# Changing a nanobody against a PABC domain

The surface this nanobody covers is mostly helical, with a strip of valines and other nonpolar side chains bordered by charged ones. It belongs to a PABC domain-containing protein from Bilateria.

Target sequence: MLAAAPPQEQKQMLGERLFPLIQTMHSNLAGKITGMLLEIDNSELLHMLESPESLRSKVDEAVVVLRAHHAKKEAAQKVGAVATATS

Starting nanobody: QVQLVESGGRLVQTGGSLRLSCAASGDISSIDLMGWFRQAPGKEREFVAAIEWRGDRTYYADSVAGRFTISRDNAKNTVALQMNSLKPEDTAIYYCAAYEILSEFTPERYWGQGTQVTVSS

This is the structural model for those sequences.
Amino acid sequence: MLAAAPPQEQKQMLGERLFPLIQTMHSNLAGKITGMLLEIDNSELLHMLESPESLRSKVDEAVVVLRAHHAKKEAAQKVGAVATATS
Amino acid sequence: QVQLVESGGRLVQTGGSLRLSCAASGDISSIDLMGWFRQAPGKEREFVAAIEWRGDRTYYADSVAGRFTISRDNAKNTVALQMNSLKPEDTAIYYCAAYEILSEFTPERYWGQGTQVTVSS
Repeated sequence: MLAAAPPQEQKQMLGERLFPLIQTMHSNLAGKITGMLLEIDNSELLHMLESPESLRSKVDEAVVVLRAHHAKKEAAQKVGAVATATS
Repeated sequence: QVQLVESGGRLVQTGGSLRLSCAASGDISSIDLMGWFRQAPGKEREFVAAIEWRGDRTYYADSVAGRFTISRDNAKNTVALQMNSLKPEDTAIYYCAAYEILSEFTPERYWGQGTQVTVSS
């Protein structure tokens, strides 16, 4: 709504504004979390830039999803490694 | 096609305790994560807690850490939220959520219909 830019440029502009805010919450994961959040509609992303509570909640959810995905991948790798070692 | 049904919401007094439950049914074999969100009057739905369905990790929002405990029972396909030291600020509709996480960018997310928790002063 604020930006008259094409949709593709809007995502980049929103990402550039979101990243430093997310970095204050999660320094090492900020890039990944920003990328995850950019899947959200631009109007909602604009609201998140103006609402610390909204942003915090979305970041908390994104971190949980990211960590669960990593744990799932890590478990699969360990199962494969164990099976190889025992054969 | 995952269906989630919450139960246990009711009126309690400040300082009280309450246990919420969520039953999952349908095509649940691929669920990786379950959790709870809440939506207070006039506010947006916010993250509360989550638990890995096949792992040991639990996650909590700062506002509830130390007061709420999430747990699961895979035999019954349920997740529970034990809420202690309740405050009026915890008044909300509590929603169960479940996730199929194929990638961090495209998780499938399912919602229950919600259960009302009201904490009186």

All structures here are computed, and so is every verdict on whether binding improves, weakens or holds. Each mutant is compared with the baseline, the best design so far. Numbering runs sequentially along each chain, without an antibody scheme, and every change is in the nanobody.

## P107→Y

P107 in CDR3 rests against the target's V65. What does a tyrosine do there? The change is predicted to be harmless but no gain, so the baseline stays. Y107 covers the same valine, while the binder's I101 picks up target A68 and its E104 loses a hydrogen bond to target H69.

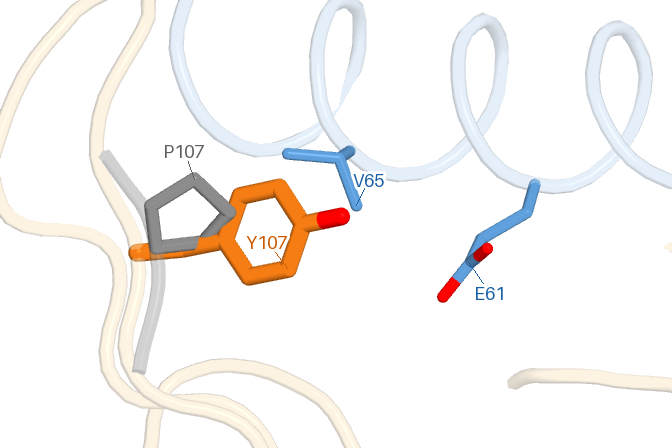
P107→Y beside target E61 and V65, with the old side chain gray, the new one orange and target residues blue. Dashes in these pictures mark polar contacts in a single prediction; a bond that most other predictions lack is treated as absent in the text.

## D32→N and L33→G

In CDR1, D32 forms a salt bridge with target K72, and L33 leans on target V64. How does the nanobody fare with asparagine and glycine? It is a far poorer predicted binder, with no reliable placement on the target. Losing a charge and a nonpolar side chain together probably removes too much grip.

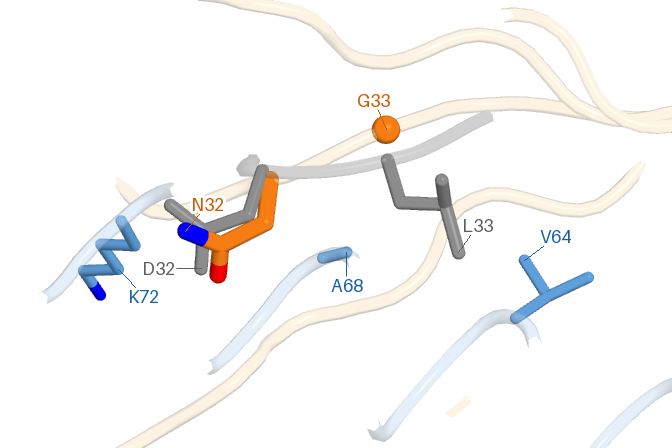
D32→N and L33→G laid onto the baseline's pose, with target V64, A68 and K72.

## P107→Y and E108→T

P107 touches target V65, whereas its neighbor E108 makes no lasting contact. What if both change? This mutant is a better predicted binder and becomes the baseline. Y107 keeps V65, T108 stays off the target, and the binder's E104 again loses its hydrogen bond to target H69. Since tyrosine alone made no difference, threonine seems to matter, at least beside it, though no contact shows why.

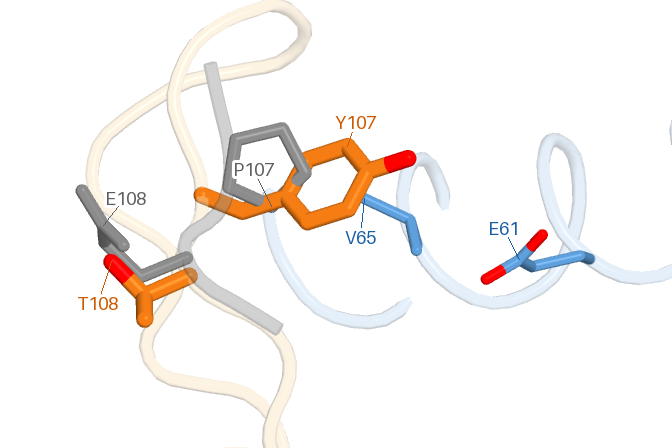
P107→Y and E108→T, with target E61 and V65.

## A50→S and Y59→E

In CDR2, A50 grazes target V64, and Y59 lies against target V64 and R67. How do serine and glutamate compare? The pair is predicted to be harmful and is dropped. Both new residues touch V64, and E59 forms a salt bridge with R67. That bridge may not repay the loss of an aromatic ring and the added polarity beside a valine.

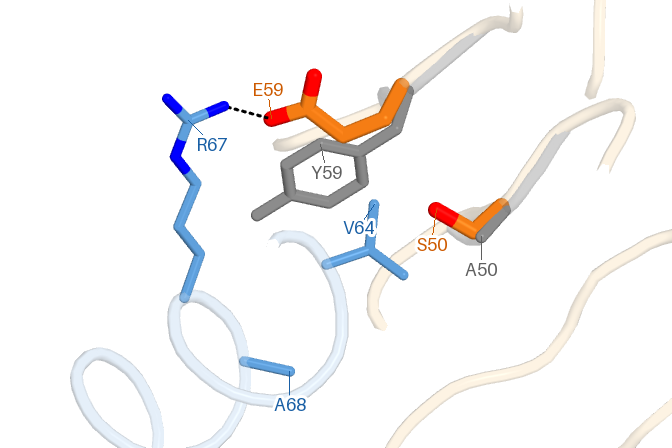
A50→S and Y59→E near target V64, R67 and A68.

## Y99→R and F105→W

In CDR3, Y99 hydrogen-bonds to target E61 and packs against it and V65, while F105 covers target G35 and M36. What comes of arginine and tryptophan? A much poorer predicted binder results, without a dependable pose. Arginine may cover the valine badly, or tryptophan may be too bulky.

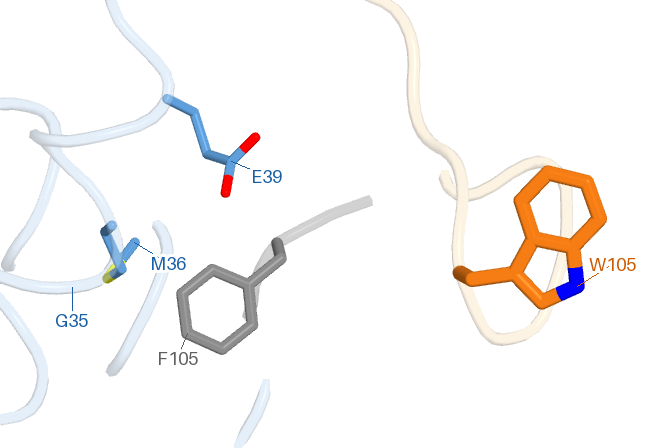
F105→W laid onto the baseline's pose, with target G35, M36 and E39.

## I101→N and R109→H

I101 sits against target V65 and H69, its backbone hydrogen-bonded to target K72, and R109 pairs with target E61. What is the effect of asparagine and histidine? The prediction is that they are very harmful. N101 has no stable contact, H109 only brushes E61, and packing on target G35, D60 and L66 is lost elsewhere. Giving up a nonpolar anchor and a salt bridge likely loosens the wider interface.

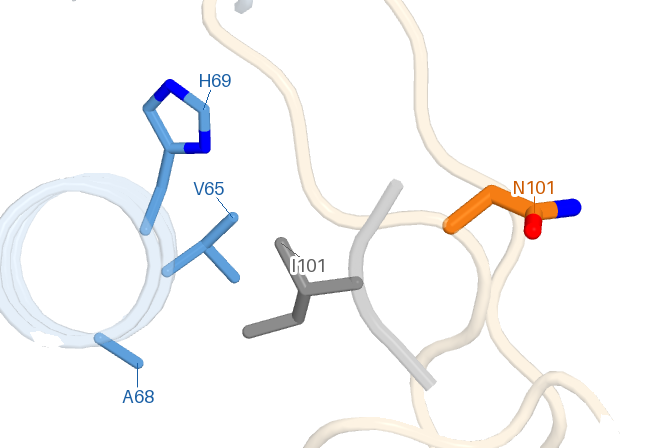
I101→N with target V65, A68 and H69.

## Y99→K and I101→L

Y99 bonds to target E61, and both it and I101 touch target V65. Where do lysine and leucine leave the design? It is a much poorer predicted binder. K99 forms a salt bridge with E61 and still reaches V65, but L101 trades V65 for target A68, and the binder's F105 leaves target G35. Side-chain shape may count for more here than an added charge pair.

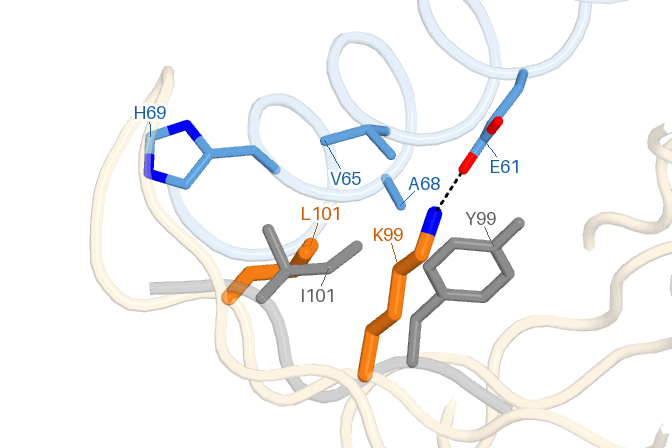
Y99→K and I101→L with target E61, V65, A68 and H69.

## Y99→R and E104→L

Y99 engages target E61 and V65, while E104 forms a salt bridge with target K32 and touches target L66. What happens with arginine and leucine? These changes are predicted to be very harmful, and no trustworthy pose emerges. Three unfavorable mutants now share the loss of Y99, which casts suspicion on it without isolating it.

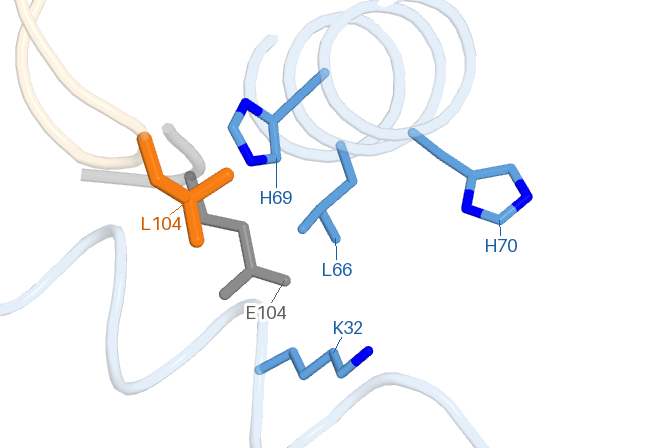
E104→L with target K32, L66, H69 and H70.

## R54→N and E104→R

R54 in CDR2 has no regular partner, and E104 pairs with target K32. What follows from an asparagine at the first and a reversed charge at the second? The mutant is a better predicted binder and takes over as baseline. N54 makes no lasting contact, R104 lies against target M36 and L66, and the binder's F105 gains target E39. Arginine's long chain may pack well enough to outweigh the lost salt bridge, although N54 could also contribute.

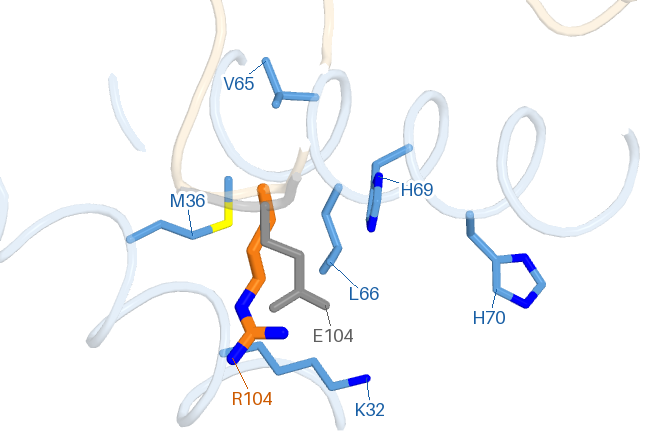
E104→R with target K32, M36, V65, L66, H69 and H70.

## Y99→H and R109→Y

Y99 and R109 both hold target E61, by a hydrogen bond and a salt bridge respectively. How do histidine and tyrosine perform? They make a far poorer predicted binder that finds no convincing position. Disturbing both of these partners of E61 at once is a plausible cause.

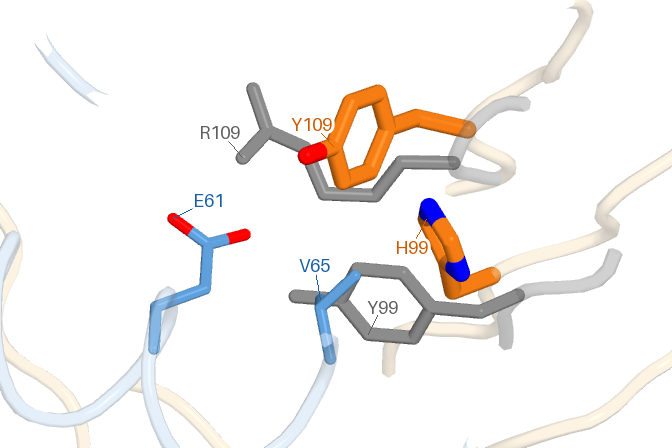
Y99→H and R109→Y laid onto the baseline's pose, with target E61 and V65.

## R57→S

The binder's R57, in CDR2, only brushes target R67. Does a small, neutral serine make a difference? It is predicted to be helpful and joins the baseline. S57 has no steady contact itself, but the binder's L33 gains target V65, its E52 reaches target A68, and its Y59 hydrogen-bonds to target H26. Removing a bulky positive group near another arginine probably lets the neighbors settle closer.

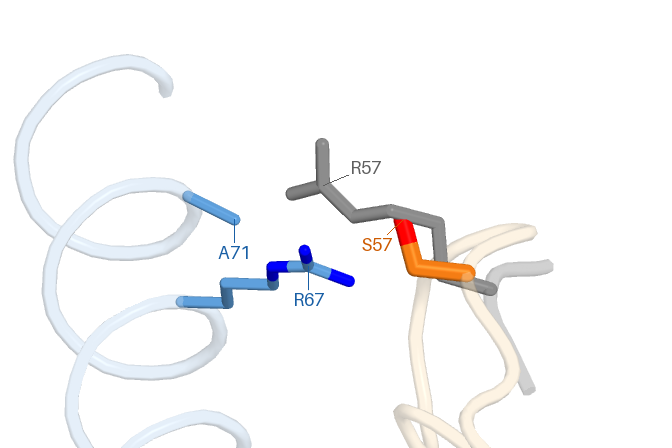
R57→S with target R67 and A71.

## S103→D

S103 in CDR3 makes glancing contact with target H69. What does a negative charge do here? The change is predicted to be harmless, with no advantage, and is not kept. D103 touches H69 just as lightly, suggesting that this side chain carries little of the interface.

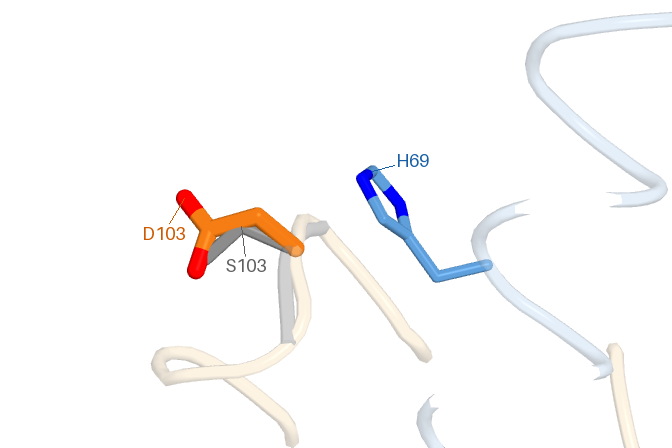
S103→D beside target H69.

## S103→T and Y107→P

S103 skims target H69, and Y107 rests on target V65. What about threonine together with the original proline? This mutant is a far poorer predicted binder. Both positions keep their contacts, yet the binder's L33, A50 and E52 lose target V65, V64 and A68, respectively. Proline and tyrosine were interchangeable at first, so either threonine is costly or the intervening changes have made tyrosine matter.

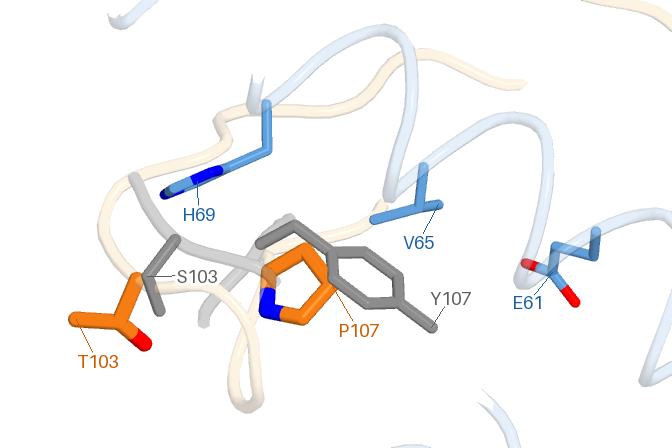
S103→T and Y107→P with target E61, V65 and H69.

## L102→P and R104→E

L102 barely reaches target H69, and R104 packs against target M36 and L66, near the like-charged K32. How do proline and the original glutamate fare? Together they are predicted to be very harmful. E104 regains its salt bridge with K32 but leaves M36, and binder contacts with target H26, V64 and V65 are lost elsewhere. Proline may distort CDR3, so glutamate cannot be blamed alone.

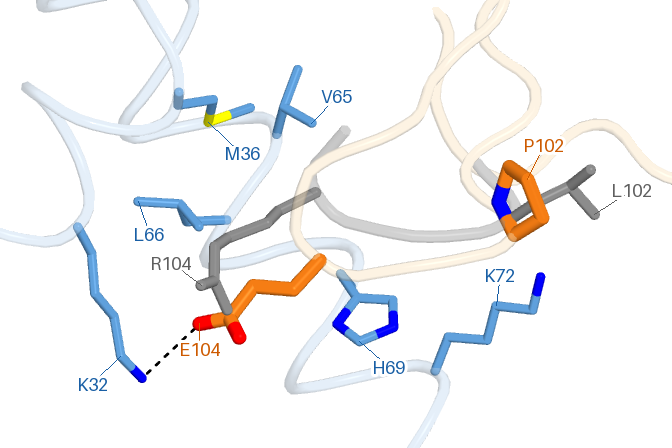
L102→P and R104→E with target K32, M36, V65, L66, H69 and K72.

## L33→W and R104→F

L33 now spans target V64, V65 and A68, and R104 covers target M36 and L66. What do two aromatic rings bring? The outcome is a much poorer predicted binder. F104 keeps both partners and adds target H69, but W33 loses V65, and the binder's E52 loses A68. Tryptophan may be too large for leucine's place.

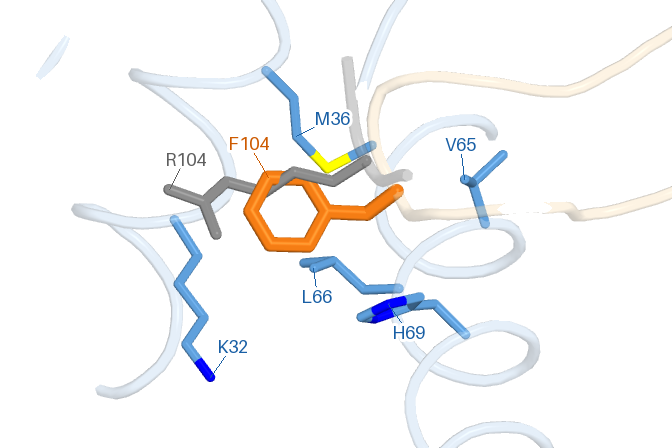
R104→F with target K32, M36, V65, L66 and H69.

## L33→I and F105→H

L33 touches target V64, V65 and A68, while F105 lies over target G35, M36 and E39. How do the similarly sized isoleucine and histidine compare? The pair is predicted to do great harm. I33 misses V65, H105 retains only M36, and the binder's Y59 loses hydrogen bonds to target H26 and D60. Different branching and a more polar ring may each spoil the fit.

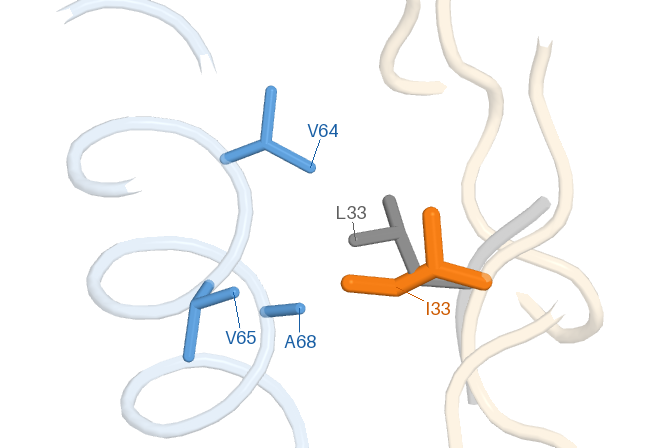
L33→I with target V64, V65 and A68.

## Y59→H and I101→G

Y59 hydrogen-bonds to target H26 and D60 and also packs against target V63, V64 and R67. I101 engages target V65, H69 and K72. What happens with histidine and glycine? The mutant is a far poorer predicted binder. H59 bonds to D60 and R67 but loses H26 and V63, while G101 merely grazes K72. Reduced packing at both sites is the likely cost.

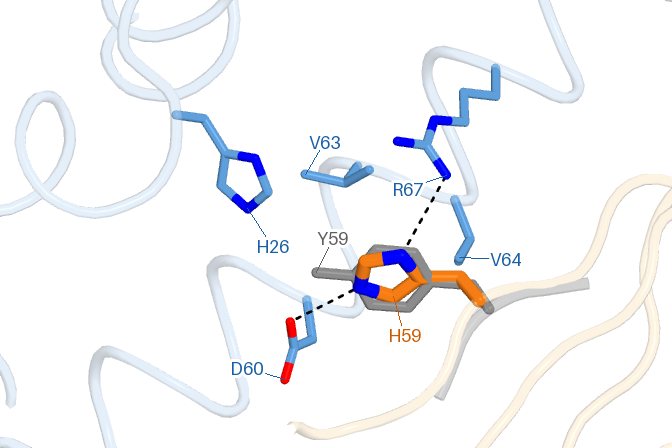
Y59→H with target H26, D60, V63, V64 and R67.

## T58→D and L102→Y

T58 in CDR2 just reaches target R67, as L102 does target H69. Do aspartate and tyrosine alter anything? They are predicted to be harmless without helping, and the baseline stands. Both contacts remain faint, consistent with positions at the rim of the interface.

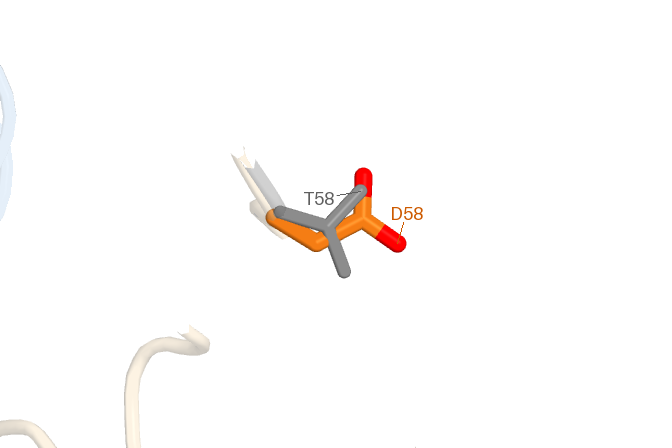
T58→D, with no target residue close enough to be drawn.

## What this target favors

The best design carries R54→N, R57→S, E104→R, P107→Y and E108→T. It is a far better predicted binder than the start, with a confidently modelled interface.

Final nanobody: QVQLVESGGRLVQTGGSLRLSCAASGDISSIDLMGWFRQAPGKEREFVAAIEWNGDSTYYADSVAGRFTISRDNAKNTVALQMNSLKPEDTAIYYCAAYEILSRFTYTRYWGQGTQVTVSS

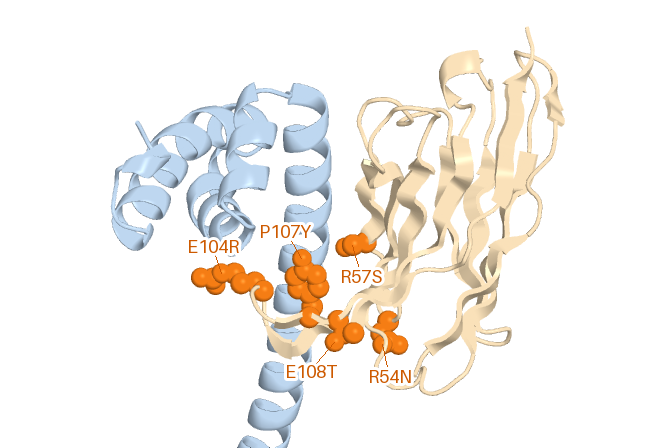
The final complex, with the target pale blue, the binder pale orange and side chains that differ from the start as orange spheres.

The predictions favor well-fitted nonpolar cover for target V64 and V65, supplied by the binder's L33, I101, Y107 and framework F47. They favor tyrosines at binder positions 59 and 99, which combine packing with hydrogen bonds, the first to target H26 and D60 and the second to target E61. Over target M36, the preferred arrangement is the binder's F105 beside a long arginine at 104. Salt bridges surround this core, joining binder D32, K43 and R109 to target K72, E53 and E61, respectively.

At the rim, the predictions favor a small, neutral residue at binder position 57 and tolerate some variety at 58, 102 and 103. They disfavor shrinking, enlarging or reshaping the core side chains, and trading a tyrosine for a salt bridge. Most changes came in pairs, so these preferences are firmer for the interface as a whole than for any one residue.